# Recognition of a DUF7352 domain by a helical minibinder

The target was a DUF7352 domain-containing protein from Bacteroidales, possibly represented here by a single domain, and the binder was an 84-residue miniprotein.

Target sequence: MKRIFKYSLEILDRQEVELPAGAKILSVQAQNGLPQIWAMVDDSQVKTDMVHIRIIGTGYEIPDADSLEYIGTVQLINGECVFHVFKEVDHGKQSDQD

Starting design: SEEEYAANHIKVFIFVLRKSMGPPEFRISGGRWVAQMLPTKEFKLKHKKAVKQVLADSPNDPEKRETSKKVIKAIEEVIAEDEQ

Modelled complex:
């Protein structure tokens, strides 16, 4: 059965979040002073994946931007701080053609 | 909880300060705002202590040192205002 669950993030440049395998990240919002993500999951799924999350402030260089999938933007500290949240995408080789 | 909410704001602000994110005036106003929103003097003092640690950890970063000192002063001003 598909359900949407909330997962809390820490405030870190890089972190791993354990989600049920096949989870689809839907959005990010600030709650209780920290970023939270919502993911659609299969509640019968017993296997998990480690999802790599990047949190990046406005104006910072992103040399690996092509490896990131945008999730959303949150404002913290009463709007003084803006963070953009991404999932790292696995670009593992599909073939040597690339 | 109120304590968890307070602790999260301190953590986020310290992360911002260590990364020197945004213009320095926004970091100073953000630090003041966190101090204003913290529910007790104990939390405001924890906030100040955490900023002092950033200052201590930044001996070779003059901009971060100057900004951190201004944040400390802003926290002290908030504490003083609350005690009037």
């Amino acid at each position: 059965m598909k359900r949407i669950f909330k997962y809390s993030l820490e405030i870190l440049d890089r972190q791993e979040v354990e989600l049920p395998a096949g989870a689809k990240i839907l959005s990010v919002q600030a709650q209780n002073g920290l970023p939270q993500i919502w993911a659609m999951v299969d509640d019968s799924q017993v296997k998990t994946d480690m999802v790599h999350i990047r949190i990046i402030g406005t104006g910072y260089e992103i040399p690996d931007a092509d490896s990131l999938e945008y999730i959303g933007t949150v404002q913290l500290i009463n709007g003084e701080c803006v963070f953009h949240v991404f999932k790292e995408v696995d670009h593992g080789k599909q073939s040597d053609q690339d | 909880s109120e304590e968890e909410y307070a602790a999260n704001h301190i953590k986020v602000f310290i992360f911002v300060l260590r990364k020197s994110m945004g213009p320095p005036e926004f970091r100073i106003s953000g630090g003041r705002w966190v101090a204003q929103m913290l529910p007790t003097k104990e939390f405001k003092l924890k906030h100040k202590k955490a900023v002092k640690q950033v200052l201590a950890d930044s001996p070779n970063d003059p901009e971060k040192r100057e900004t951190s000192k201004k944040v400390i002063k802003a926290i002290e001003e908030v504490i003083a205002e609350d005690e009037q």

The site on the target combined strand residues (L34, G57, L76, E80, C81, F83) with loop residues (E10 to D13, N32, G33, Y60, I77, N78), mixing hydrophobic surface with acidic and amide side chains. The binder met it with helix 1, helix 2 and the loop between them. All structures and binding effects described here were inferred by computation, and none was measured. Each design was made from the best so far, called the working design, and compared with it.

## 1. N to E at position 8

Substituting E for N at position 8, in helix 1, gave a poorer predicted binder. The binder's N8 had donated a hydrogen bond to the backbone of target N32 while resting against target G33 and L34. With glutamate, no reliable binding arrangement emerged. A carboxylate cannot donate that bond, which may explain the result.

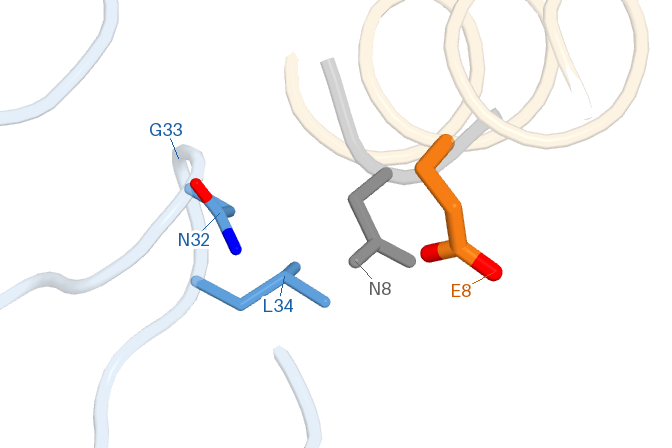
N to E at binder position 8, with the old side chain in gray, the new one in orange and target N32, G33 and L34 in blue. The close-ups each come from a single predicted structure, whose polar contacts are dashed; the text counts only contacts that most of the models share.

## 2. N to L at position 8

N to L at position 8 was predicted to weaken binding. Leucine is close to asparagine in size but has no polar group to offer the backbone of target N32, and the binder's placement became uncertain. Filling the space was apparently not enough.

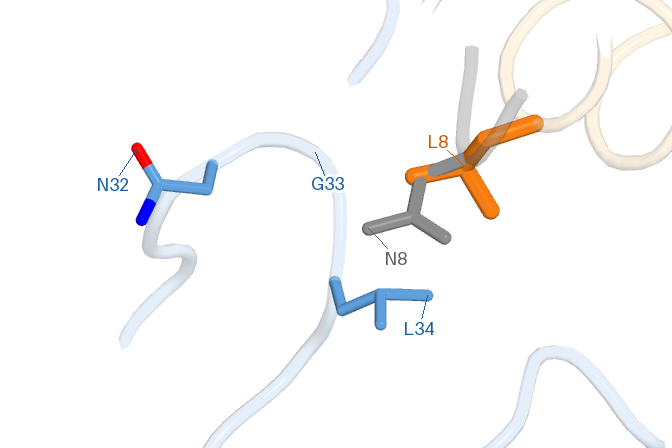
N to L at binder position 8, beside target N32, G33 and L34.

## 3. M to E at position 21

M to E at position 21, in the binder's loop, left predicted binding about the same and was not kept. Methionine had touched target Y60 and F83, whereas glutamate retained only Y60. The contact with F83 from this position therefore seemed to contribute little.

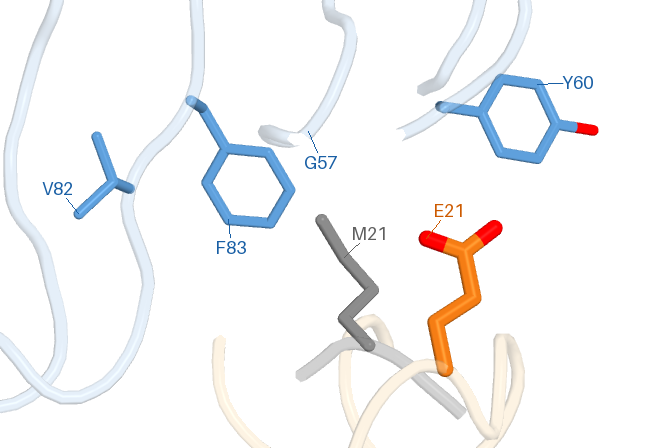
M to E at binder position 21, with target G57, Y60, V82 and F83.

## 4. N to S at position 8 and W to F at position 33

The design combining N to S at position 8 with W to F at position 33, in helix 2, was inferior by the score. Asparagine had engaged target N32 to L34, and tryptophan had covered target I77 and N78, but the new complex could not be modelled with confidence. Serine may be too short for the backbone hydrogen bond, although the two effects could not be separated.

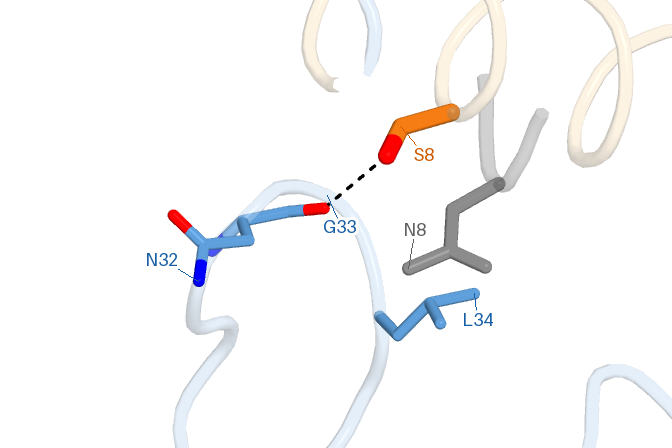
N to S at binder position 8, near target N32, G33 and L34.

## 5. K to Y at position 11 and V to L at position 12

Together, K to Y at position 11 and V to L at position 12 were expected to hurt. In helix 1, the lysine had formed a salt bridge with target E10, and the valine had nestled among target I11, L76 and I77. No dependable docking remained. Loss of the charge, crowding by leucine or both could have been responsible, and the starting sequence stayed the working design.

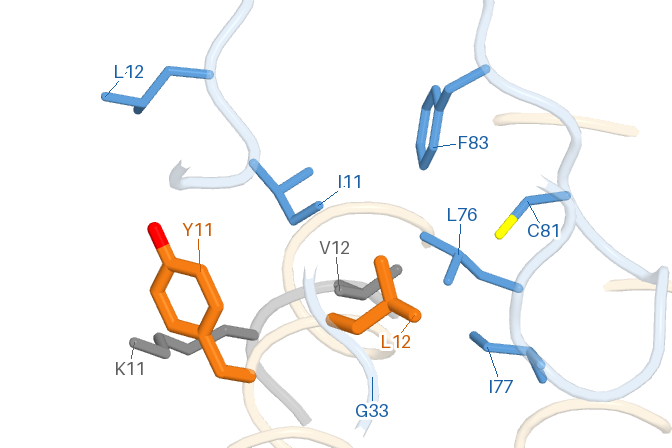
K to Y at binder position 11 and V to L at position 12, with target residues including I11, L76, I77 and F83.

## 6. G to V at position 30

G to V at position 30, in helix 2, produced a far better predicted binder, which became the working design. Glycine had only grazed target I77 and E80, while valine placed a branched hydrocarbon against I77. Covering more of this hydrophobic residue probably helped, as may the removal of a flexible glycine from a helix.

Other contacts shifted too. Binder K19 settled against target Y60, and binder F26 against target E80, while binder V16 lost touch with target F83 and binder S29 gave up its hydrogen bond to E80.

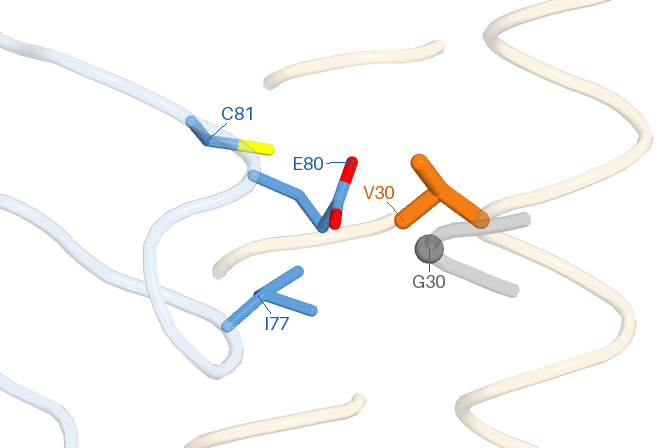
G to V at binder position 30, with target I77, E80 and C81.

## 7. F to R at position 15

With F to R at position 15, in helix 1, the design was less likely to bind, by the model. The phenyl ring had lain against target I11, L12, D13 and F83. Arginine instead formed a salt bridge with target E80, and the binder sat differently on the target. The new charge pair apparently could not make up for the aromatic packing.

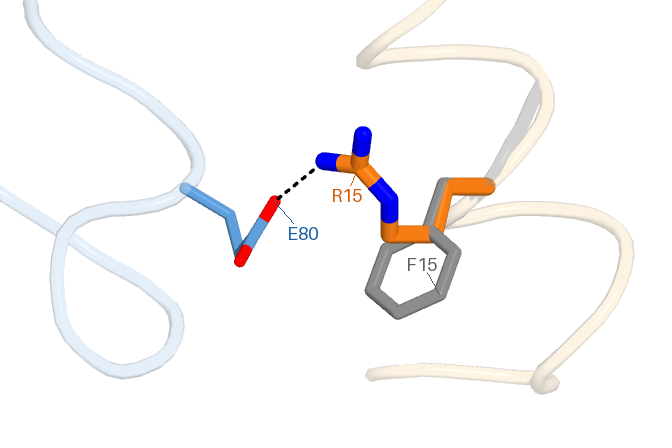
F to R at binder position 15, with target E80 and the old binder laid onto the new pose.

## 8. K to D at position 19

K to D at position 19, in helix 1, was predicted to weaken binding greatly. Lysine had lain along target D13 and Y60, forming a salt bridge with the former and a backbone hydrogen bond with the latter. Aspartate kept the Y60 contacts and even added a hydrogen bond there, but lost D13. This suggested that the charge pair mattered more.

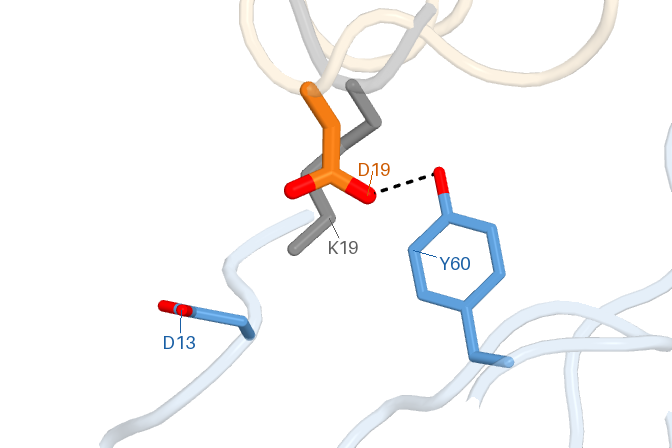
K to D at binder position 19, beside target D13 and Y60.

## 9. K to Y at position 11

Made alone, K to Y at position 11 gave a far poorer predicted binder. In the working design this lysine only brushed target E10 and I11, yet with tyrosine the binder could not be placed reliably. Such slight contacts did not explain so large an effect. Longer-range attraction to the acidic loop or a lack of room for the ring might have been involved.

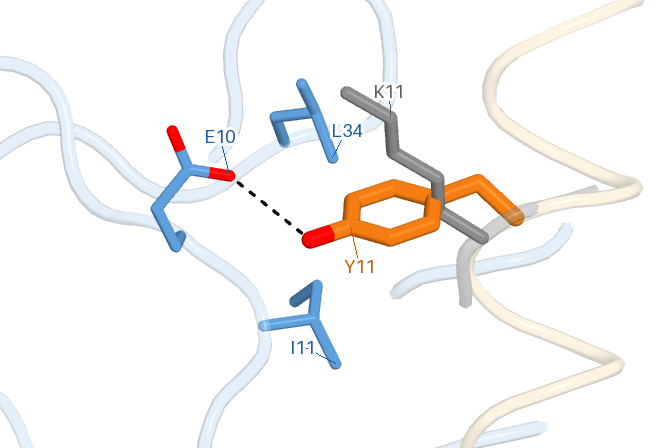
K to Y at binder position 11, with target E10, I11 and L34.

## 10. K to F at position 19

K to F at position 19 was far inferior by the score. Phenylalanine still touched target D13 and preserved the backbone hydrogen bond to target Y60, but it made no salt bridge and no longer leaned on Y60. Since a neutral residue also fared badly, the position seemed to need the positive charge itself.

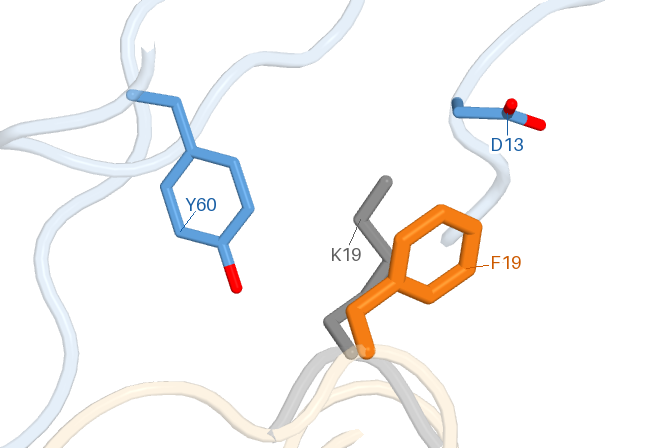
K to F at binder position 19, near target D13 and Y60.

## 11. F to I at position 15

F to I at position 15 was expected to hurt severely. Whereas phenylalanine had spanned the target from I11, L12 and D13 to F83, isoleucine yielded no trustworthy model of the complex. Hydrophobicity alone appeared insufficient, perhaps because a short, branched side chain lacks the reach and flat face of a ring.

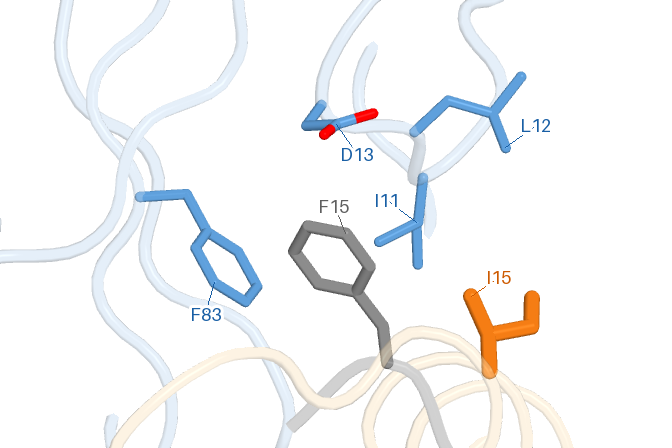
F to I at binder position 15, with target I11, L12, D13 and F83.

## 12. K to E at position 19

K to E at position 19 made the design far less likely to bind, by the model. The backbone hydrogen bond to target Y60 survived, but the salt bridge gave way to a negative charge close to target D13. Repulsion may have contributed, although the simplest explanation common to D, F and E was the loss of lysine's pairing with D13.

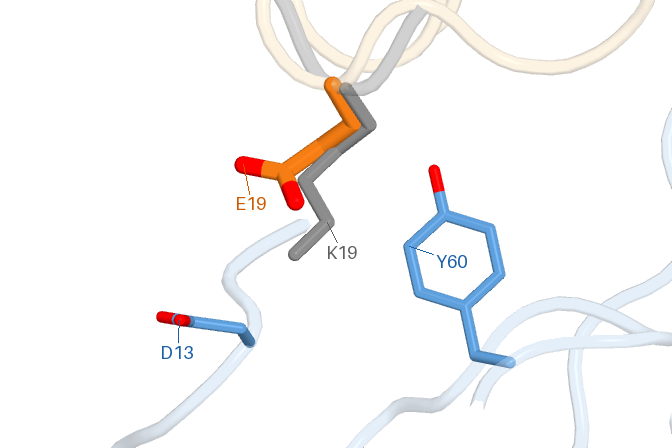
K to E at binder position 19, with target D13 and Y60.

## 13. W to K at position 33

W to K at position 33 was predicted to strengthen binding and joined V30 in the working design. Tryptophan had rested on target I77 and N78, while lysine made only glancing contact with these residues and with target E80. Binder M37 now met I77 and N78, although binder Y5 lost contact with target N32, and binder V16 with target C81.

Removing the bulky ring may have let the methionine approach, and a positive charge plausibly suited the neighbourhood of E80. A large contact in a model need not be the most favorable one available.

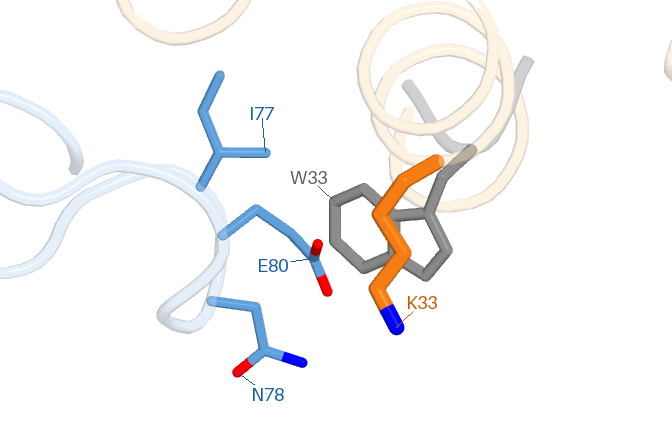
W to K at binder position 33, with target I77, N78 and E80.

## 14. F to Y at position 15

F to Y at position 15 was about equal by the score, so phenylalanine stayed. Tyrosine preserved the contacts with target I11, L12, D13 and F83 and added a hydrogen bond to D13. Set beside arginine and isoleucine, this result pointed to the aromatic ring as the important feature. The extra bond may only have repaid the cost of taking the polar groups out of water.

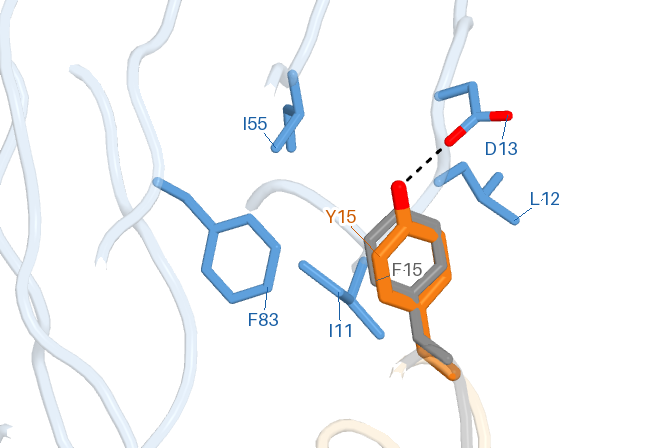
F to Y at binder position 15, with target I11, L12, D13, I55 and F83.

## 15. H to L at position 9 and F to K at position 26

H to L at position 9 together with F to K at position 26 gave a better predicted binder, and both were carried forward. In helix 1, leucine touched target I77 as histidine had, but with a wholly nonpolar side chain. In helix 2, phenylalanine had by now only skimmed target E80 and C81, whereas lysine formed a salt bridge with E80.

Binder E4 also gained a hydrogen bond to target N32, and binder Y5 came to lie against target N32 and G33. Each substitution was chemically plausible, but neither was tested alone, so the gain belonged to the pair.

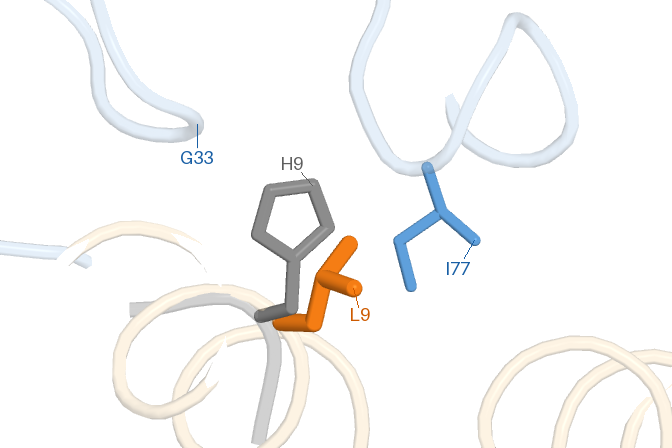
H to L at binder position 9, beside target G33 and I77.

## 16. S to V at position 20

S to V at position 20 was expected neither to help nor to hurt, and was not adopted. From this loop position, both side chains scarcely reached target Y60. The added hydrocarbon presumably found little surface to cover.

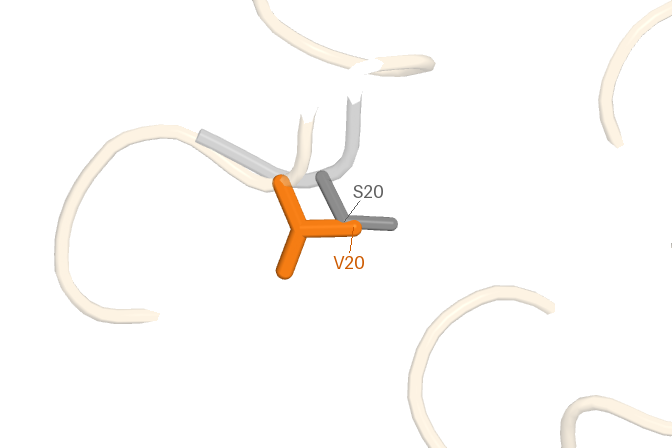
S to V at binder position 20, with no target residue close enough to be drawn.

## 17. V to T at position 12 and M to Y at position 21

Pairing V to T at position 12 with M to Y at position 21 was predicted to weaken binding, and neither was kept. Threonine retained valine's contacts with target L76 and I77 but lost target I11. Tyrosine retained methionine's contacts with target Y60 and F83 and also reached target G57. A hydroxyl in the hydrophobic surroundings of position 12 was a plausible cause, but a cost from the tyrosine could not be excluded.

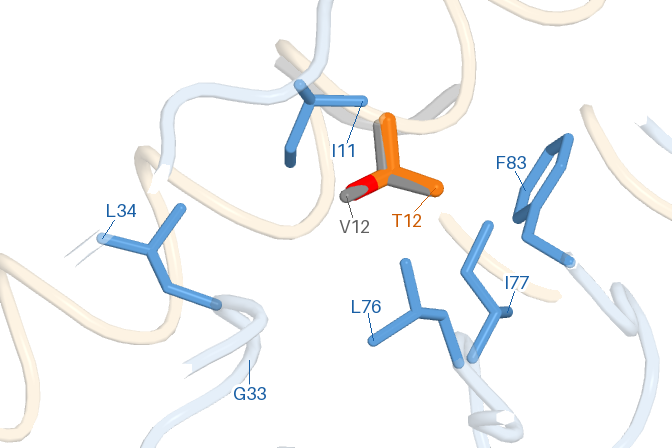
V to T at binder position 12, with target residues including I11, L76, I77 and F83.

## The final design

The best design overall was design 15, which carried H to L at position 9, F to K at position 26, G to V at position 30 and W to K at position 33. It was a far better predicted binder than the start, with a confidently modelled interface in which both binder K26 and K33 formed salt bridges with target E80.

Final sequence: SEEEYAANLIKVFIFVLRKSMGPPEKRISVGRKVAQMLPTKEFKLKHKKAVKQVLADSPNDPEKRETSKKVIKAIEEVIAEDEQ

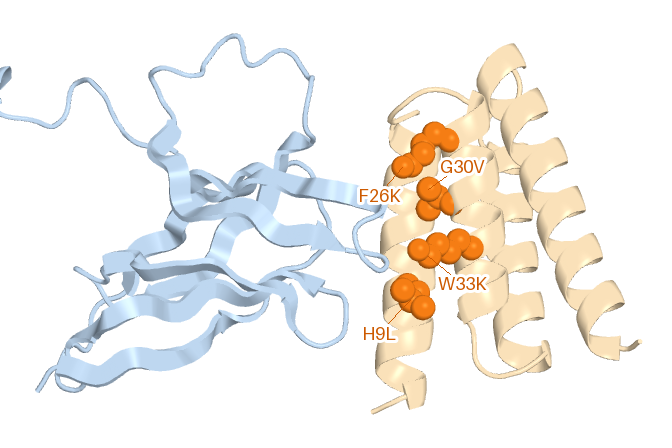
The whole final complex, with the target in pale blue, the binder in pale orange and the side chains that differ from the start as orange spheres.

## What the target wanted from a binder

The predictions favored a hydrophobic core with closely fitted shapes. Binder position 15 called for an aromatic ring, F or Y, between the target's I11 to D13 loop and F83. Binder L9, V12, V30 and V34 gathered around target I77, with valine at position 30 giving the largest predicted gain.

Around this core, the predictions favored an asparagine at binder position 8 for the backbone of target N32, and lysines facing the target's acids: position 19 toward D13, positions 26 and 33 toward E80 and, for less clear reasons, position 11 near E10. Support for binder L9 and K26 came only as a pair, while loop positions 20 and 21 tolerated the single substitutions tried.

The choices to avoid in the binder, by the model, were E or L at position 8, Y at position 11, nonaromatic R or I at position 15, an acidic residue or F at position 19, and a glycine at position 30, which offered target I77 no side chain.